# Reading a Helical Minibinder Against 2-Phospho-L-lactate Guanylyltransferase

The surface we are looking at is a shallow patch built from helices and loops. It offers nonpolar side chains, a few acidic groups, and exposed backbone that can hydrogen-bond. The target is 2-phospho-L-lactate guanylyltransferase from Acidimicrobiia, an enzyme of cofactor biosynthesis. Everything here, structures and outcomes alike, is computed from modelled interfaces, not measured.

The target: MQETPSAPGHAPSTTAVVVPLRSLRSGKLRLQSRLDEAARAALIADMANTVISAAHELPVFVVHDDEDVAPWAVERGAVPLRGTHPGLNRAVSEGVAHAGASGHTKAIVAHADLPHAQDLRPVADFDGITLVPDRLRDGTNVLCVPTDIAFPFSYGPGSFAVHLDLANETGCPVRVLEDPALAWDVDHPDDLITGQETRA

The starting binder, 82 residues: QEKLSEEFAKRLYEILKKAGLSEEEIREKVEKVEGKDPEKIFLTLARINVEVENSDLYNEEALDELIELIREGYKAYKRSLQ

Here is the predicted structure of the unmutated complex.
Amino acid sequence: MQETPSAPGHAPSTTAVVVPLRSLRSGKLRLQSRLDEAARAALIADMANTVISAAHELPVFVVHDDEDVAPWAVERGAVPLRGTHPGLNRAVSEGVAHAGASGHTKAIVAHADLPHAQDLRPVADFDGITLVPDRLRDGTNVLCVPTDIAFPFSYGPGSFAVHLDLANETGCPVRVLEDPALAWDVDHPDDLITGQETRA
Amino acid sequence: QEKLSEEFAKRLYEILKKAGLSEEEIREKVEKVEGKDPEKIFLTLARINVEVENSDLYNEEALDELIELIREGYKAYKRSLQ
């Protein structure tokens, strides 16, 4: 047996989804100071579940650093991958490398804080690299890459500009996908209140 | 502007020293910022952040300061486009 029943290494899909979700109890959301711990955990889990569900039939790898995430992810049909390092960029790189080693040729990397996500599959409909920016074109909410190019993920302030520059350096075709539902991420409590329309 | 790159280089030096990089590693990274325009400063800081984040020396305080420095670099880059 090469992998456990929950591992997507036996899935026929060309594409896998990678969701970095370091912990259910702690996060880097600006919401932490406005909510108690239980409410923050519930919000984090709810948004992450929304993103996992948006993968539909695609296998999902959840890269984490918290033993509580693993059973949570399995319950939702995802494969937990324990990261070897606390850094986000390394966790994503490890998840994409694992997807490649499992036979997937594309990886959709999706942030866990996309409460309006409905369908990630169109992100992989381009033969190349697809970037989905946030509403301000500051960050990168979803990024689809070939698994065999070791893309140098560089999340952080202004990551959309950084990732676009890096993507162009690969020589792969590059697409920027404008998707209002995927562009909506939660950085502030007001984002939860004002995110009711995605395409009006 | 040469003065802007000197300010970023100086702050980067102190951050990397706090992160525990060797003097040689610090000098190698800082020189990539010196004398550069705002776009190059921003992109270089982002690449350095990934290198430091992925290192075995992981230092949360230094990384937080580096993230703030990148944010300032991004603001300077955006202003340069005006």

On the target, one helix presents Leu88, Asn89 and Arg90, next to the loop His85-Pro86-Gly87. Another presents Val162, Asp165 and Glu169. Pro157, Gly158 and Asp138 lie in loops.

The binder answers mainly with its third helix. Phe42, Leu43 and Ala46 pack around Val162, Arg47 pairs with the acids, and Glu53 bonds near Asn89. From the fourth helix, Ile67, Ile70 and Arg71 pack on Pro157, and Tyr74 sits by Asp138 and Gly158. This is our first parent sequence.

## Trial 1: Ala46 to Gly

Applied to this binder, Ala46 to Gly is predicted to be detrimental to binding the target, so the parent sequence stays. In the parent, Ala46 packs on the target's Val162. The model finds no reliable placement for the variant, so its new contacts are unknown. One likely factor is that glycine has no side chain to offer Val162.

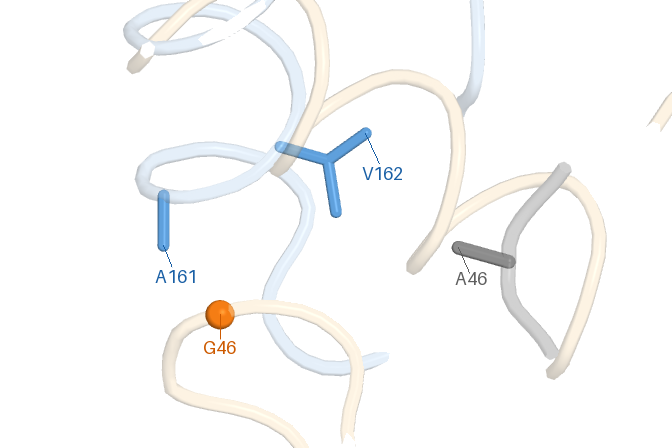
Ala46 to Gly laid onto the earlier pose, with the old side chain gray, the new residue orange, and target residues Ala161 and Val162 blue. The close-ups each come from a single predicted structure, whose polar contacts are dashed; the text counts only contacts that most of the models share.

## Trial 2: Glu53 to Ala, Asp56 to Val, Tyr58 to Leu

With these three mutations together, the predicted affinity goes down, and the parent sequence is kept. Glu53 had packed on the target's Gly87 and Asn89, with its side chain hydrogen-bonding to Asn89 and to the backbone of Leu88 and Asn89. Tyr58 had packed on Pro86, while Asp56, in a loop, had no steady contact. The variant's pose is not trustworthy. Alanine cannot replace glutamate's side-chain hydrogen bonds, which may contribute, but the three changes cannot be separated.

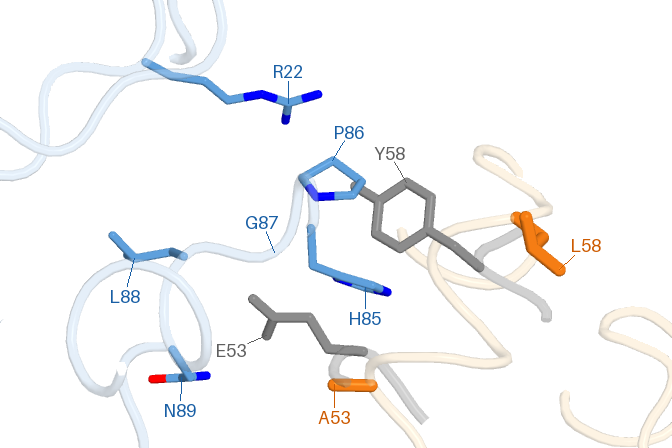
Glu53 to Ala and Tyr58 to Leu laid onto the earlier pose, near target residues His85, Pro86, Gly87, Leu88 and Asn89.

## Trial 3: Arg47 to Lys

Relative to the parent sequence, Arg47 to Lys strengthens the predicted association with the target, and it is carried forward. Arg47 had formed salt bridges with the target's Asp165 and Glu169, whereas Lys47 shows no steady contact in this model. The contacts therefore do not explain the gain. All we can say is that the positive charge facing those acids is preserved.

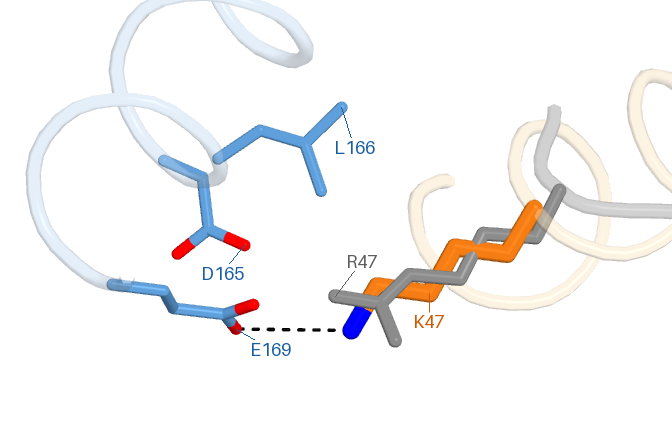
Arg47 to Lys, with target residues Asp165, Leu166 and Glu169.

## Trial 4: Ala46 to Gly, Glu53 to Asp, Tyr58 to Phe

Predicted binding to the target after this trio is much reduced, tentatively, and the parent sequence stands. Before the change, Ala46 packs on Val162, Glu53 holds its bonds around Leu88 and Asn89, and Tyr58 packs on His85 and Pro86. Afterwards there is no dependable pose to read. Aspartate keeps the charge of glutamate but is shorter, so it may reach the target's Asn89 less well. No single mutation can be blamed.

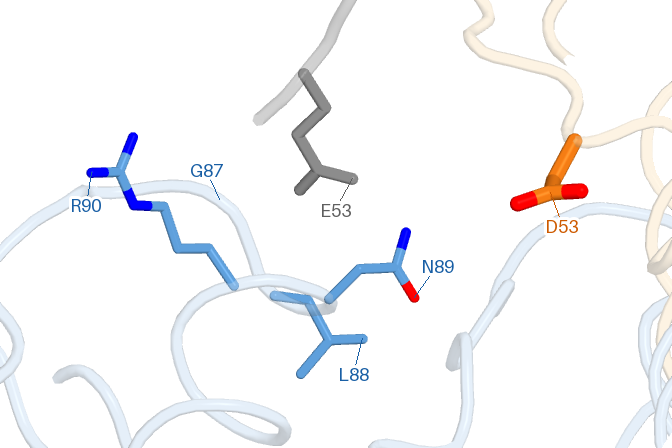
Glu53 to Asp laid onto the earlier pose, with target residues Gly87, Leu88, Asn89 and Arg90.

## Trial 5: Glu53 to Val, Tyr58 to Phe, Ile70 to Asp

Applied to this binder, the three together are predicted to be strongly detrimental to binding the target, and none is kept. Glu53 and Tyr58 have the roles just described, and Ile70, on the fourth helix, packs on the target's Pro157. The new contacts cannot be read with confidence. Aspartate would put a charge against nonpolar Pro157, a plausible part of the loss, though the trial does not isolate it.

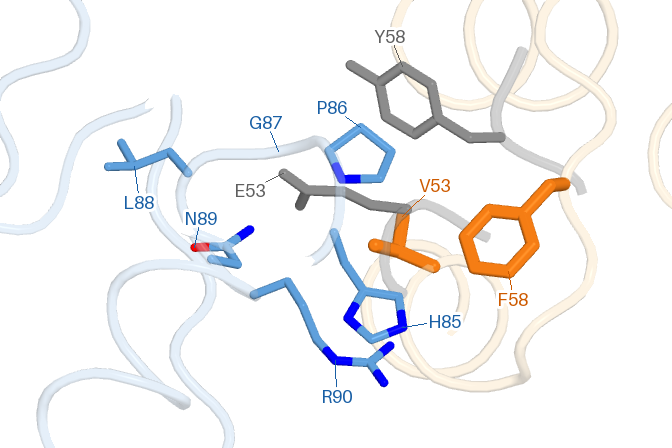
Glu53 to Val and Tyr58 to Phe, with target residues His85, Pro86, Gly87, Leu88, Asn89 and Arg90.

## Trial 6: Phe42 to Leu, Ser55 to Gly, Tyr58 to Glu

For this set the predicted affinity is down, and the parent sequence remains. Phe42 packs on Gly158 and Val162, while Leu42 keeps only Val162. Ser55 had made a marginal contact with His85, which Gly55 lacks. Tyr58 had packed on His85 and Pro86, and Glu58 holds neither steadily. Swapping an aromatic ring for a charge beside Pro86 probably hurts, but the other two changes may share the cost.

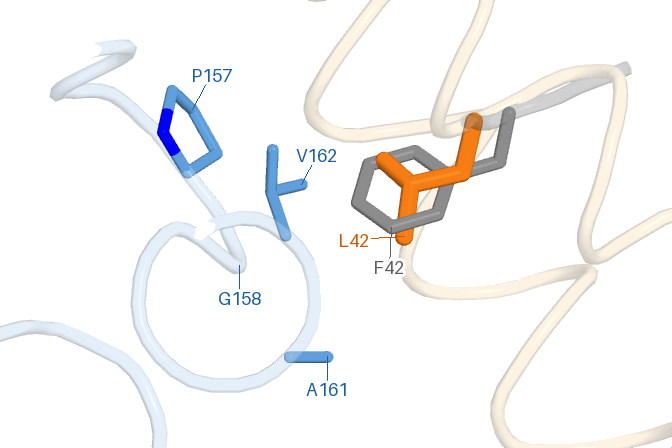
Phe42 to Leu, with target residues Pro157, Gly158, Ala161 and Val162.

## Trial 7: Asp56 to Gly

Relative to the parent sequence, Asp56 to Gly greatly strengthens the predicted association with the target, and it is carried forward. Residue 56 has no steady contact before or after. Its neighbors do change: the backbone of Glu53 trades a hydrogen bond to the target's His85 for one to Arg90, and Asn54 gains a bond to Arg90. Glu53 also gives up its packing on Gly87 and its bond to the backbone of Leu88. These contacts do not clearly account for so large a gain. Glycine's small size may let the loop settle differently.

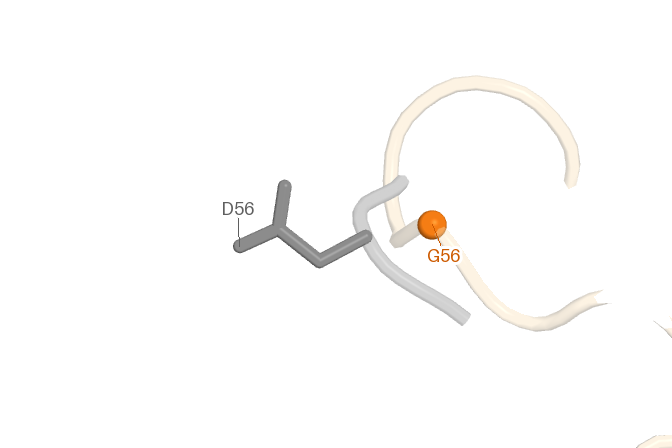
Asp56 to Gly, in a region where no target residue is close enough to be drawn.

## Trial 8: Tyr74 to Lys

Predicted binding to the target after Tyr74 to Lys is much reduced, tentatively, and the parent sequence holds. Tyr74 packs on the target's Asp138 and Gly158 and hydrogen-bonds to Asp138. No firm pose emerges for Lys74. Losing the aromatic ring may matter in this setting, even though lysine's charge could in principle suit Asp138.

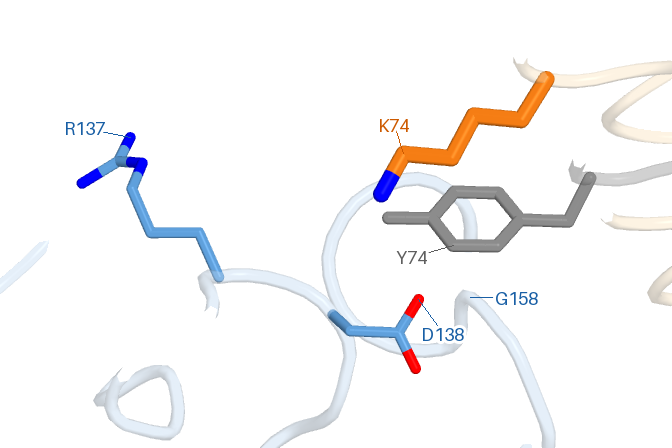
Tyr74 to Lys, with target residues Arg137, Asp138 and Gly158.

## Trial 9: Ala46 to Gly, Val50 to Gly, Tyr74 to Lys

Applied to this binder, the three mutations together are predicted to be beneficial for binding the target, and all three are carried forward. The pose shifts. Gly46 and Gly50 make only marginal contacts, where Ala46 had packed on Val162 and Val50 on Ser154. Lys74 now forms a salt bridge with Asp138.

Elsewhere, Leu43 gains packing on Ala161, Lys47 on Leu166, and the side chain of Asn49 bonds to the backbone of Tyr155. Phe42 loses Val162, Glu53 loses its backbone hydrogen bond to Arg90, and Asn54 loses its side-chain bond to the same residue. The two small glycines may let the helix sit differently, but the credit belongs to the set. Ala46 to Gly and Tyr74 to Lys each did worse alone in earlier parents.

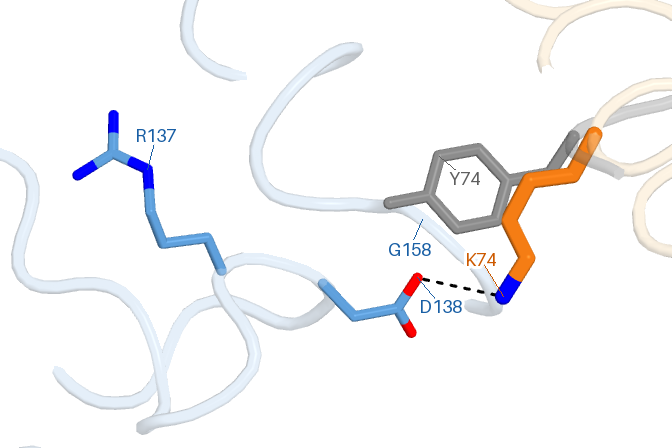
Tyr74 to Lys within the triple mutation, with target residues Arg137, Asp138 and Gly158.

## Trial 10: Lys47 to Glu, Asn49 to His, Gly56 to Val

For this combination the predicted affinity falls far down, and the parent sequence is unchanged. In the shifted pose, Lys47 packs on Asp165 and Leu166 and forms salt bridges with Asp165 and Glu169. Asn49 bonds to the backbone of Tyr155, and Gly56 is only marginally close to His85 and Arg90. The variant has no reliable pose. Glutamate at 47 would set negative charge against the target's acids, a probable contributor among three.

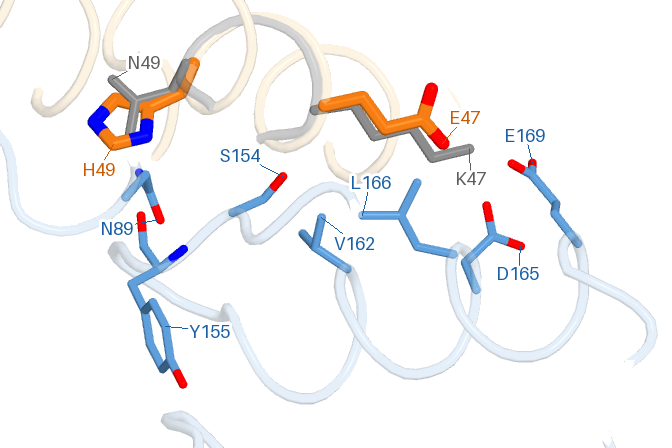
Lys47 to Glu and Asn49 to His laid onto the earlier pose, near target residues Tyr155, Asp165, Leu166 and Glu169.

## Trial 11: Gly46 to Asp

Relative to the parent sequence, Gly46 to Asp greatly weakens the predicted association with the target, and it is dropped. Gly46 lies close to the target's Ser154 and Val162 with only slight contact. The model gives no confident placement for Asp46. A larger, charged side chain probably sits poorly beside nonpolar Val162.

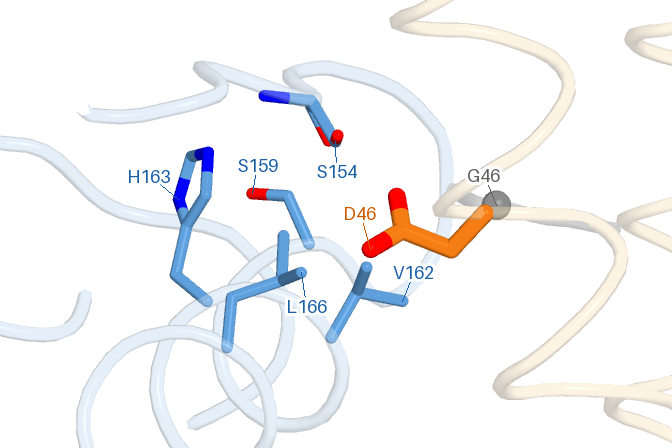
Gly46 to Asp laid onto the earlier pose, with target residues Ser154, Ser159, Val162, His163 and Leu166.

## Trial 12: Tyr58 to Phe

Predicted binding to the target after Tyr58 to Phe is about unchanged, tentatively, and the parent sequence keeps its tyrosine. Tyr58 packs on His85 and Pro86, while Phe58 keeps only Pro86. The aromatic ring is preserved, which probably explains why so little changes.

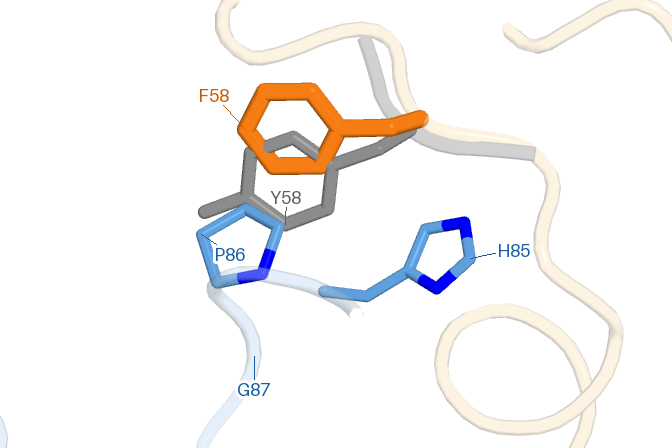
Tyr58 to Phe, with target residues His85, Pro86 and Gly87.

## Trial 13: Phe42 to Tyr, Lys47 to Val, Gly50 to Asn

Applied to this binder, the trio is predicted to be strongly detrimental to binding the target, and the parent sequence stays. Phe42 packs on Gly158, Lys47 pairs with Asp165 and Glu169, and Gly50 lies near Asn89, Phe153 and Ser154. The replacements have no pose worth interpreting. Valine has no charge to pair with the acids, which may be one cause of the loss.

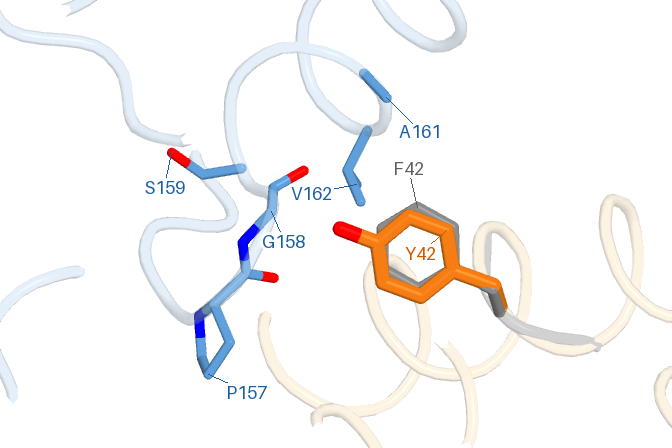
Phe42 to Tyr laid onto the earlier pose, with target residues Pro157, Gly158, Ser159, Ala161 and Val162.

## Trial 14: Gly46 to Leu, Leu57 to Gly, Ile70 to Pro

With these mutations the predicted affinity is far down, and none is kept. Gly46 sits close to Ser154 and Val162, Leu57 has a marginal contact with His85, and Ile70 packs on Pro157. No clear pose follows. Leucine may be too bulky where glycine lies so near the target, but the trial does not single it out.

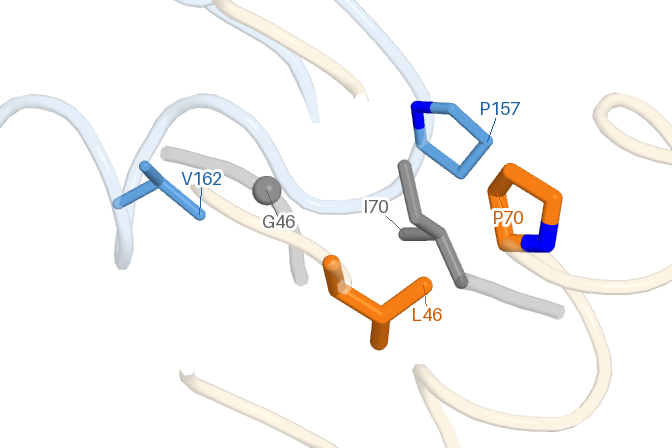
Gly46 to Leu and Ile70 to Pro laid onto the earlier pose, with target residues Pro157 and Val162.

## Trial 15: Leu43 to Phe

Relative to the parent sequence, Leu43 to Phe weakens the predicted association with the target, and leucine is retained. Both side chains pack on Ala161, Val162 and Asp165. Around them, Phe42 gains Pro157, Lys47 gains Val162 but loses Leu166, and Asn54 gives up its bonds to Arg90 and Ser93 for one to the backbone of Phe153. The larger ring may disturb its neighbors.

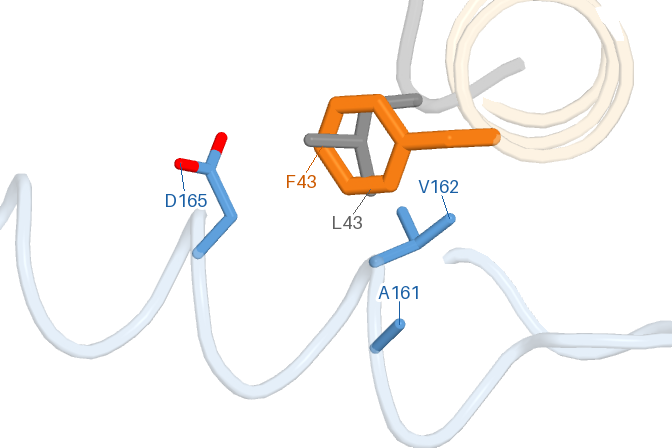
Leu43 to Phe, with target residues Ala161, Val162 and Asp165.

## The Design That Stands

The best design overall is the parent sequence from trial 9. It carries Arg47 to Lys, Asp56 to Gly, Ala46 to Gly, Val50 to Gly and Tyr74 to Lys, and is predicted to bind far better than the start.

The final binder: QEKLSEEFAKRLYEILKKAGLSEEEIREKVEKVEGKDPEKIFLTLGKINGEVENSGLYNEEALDELIELIREGKKAYKRSLQ

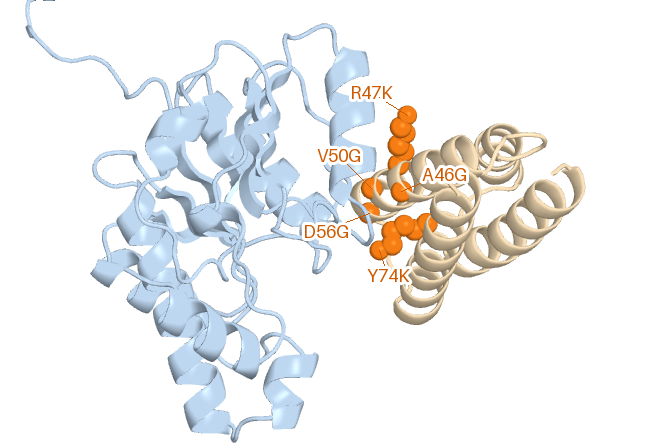
The whole final complex, with the target pale blue, the binder pale orange, and the side chains that differ from the start shown as orange spheres.

## What This Target Wants From a Binder

The predictions favor a third helix that combines nonpolar packing with positive charge. Leucine at 43 suits Ala161 and Val162, and phenylalanine there does worse. Position 47 favors a positive side chain facing Asp165 and Glu169; glutamate and valine appear only in losing sets. Position 46 favors something small. Aspartate fails there alone, while the choice between alanine and glycine depends on the rest of the design.

Glu53 looks worth keeping for its bonds around Leu88 and Asn89, and Phe42 for its packing on Gly158, though their replacements were never tried alone. Position 58 favors an aromatic ring against Pro86, with or without the hydroxyl. Glycine at 56 helps on its own, for reasons the contacts leave open.

On the fourth helix, Ile67, Ile70 and Arg71 cover Pro157, and charge or proline at 70 is best avoided, with the caution that both were tested in company. Lysine at 74 can pair with Asp138, but is favored only alongside the glycines at 46 and 50.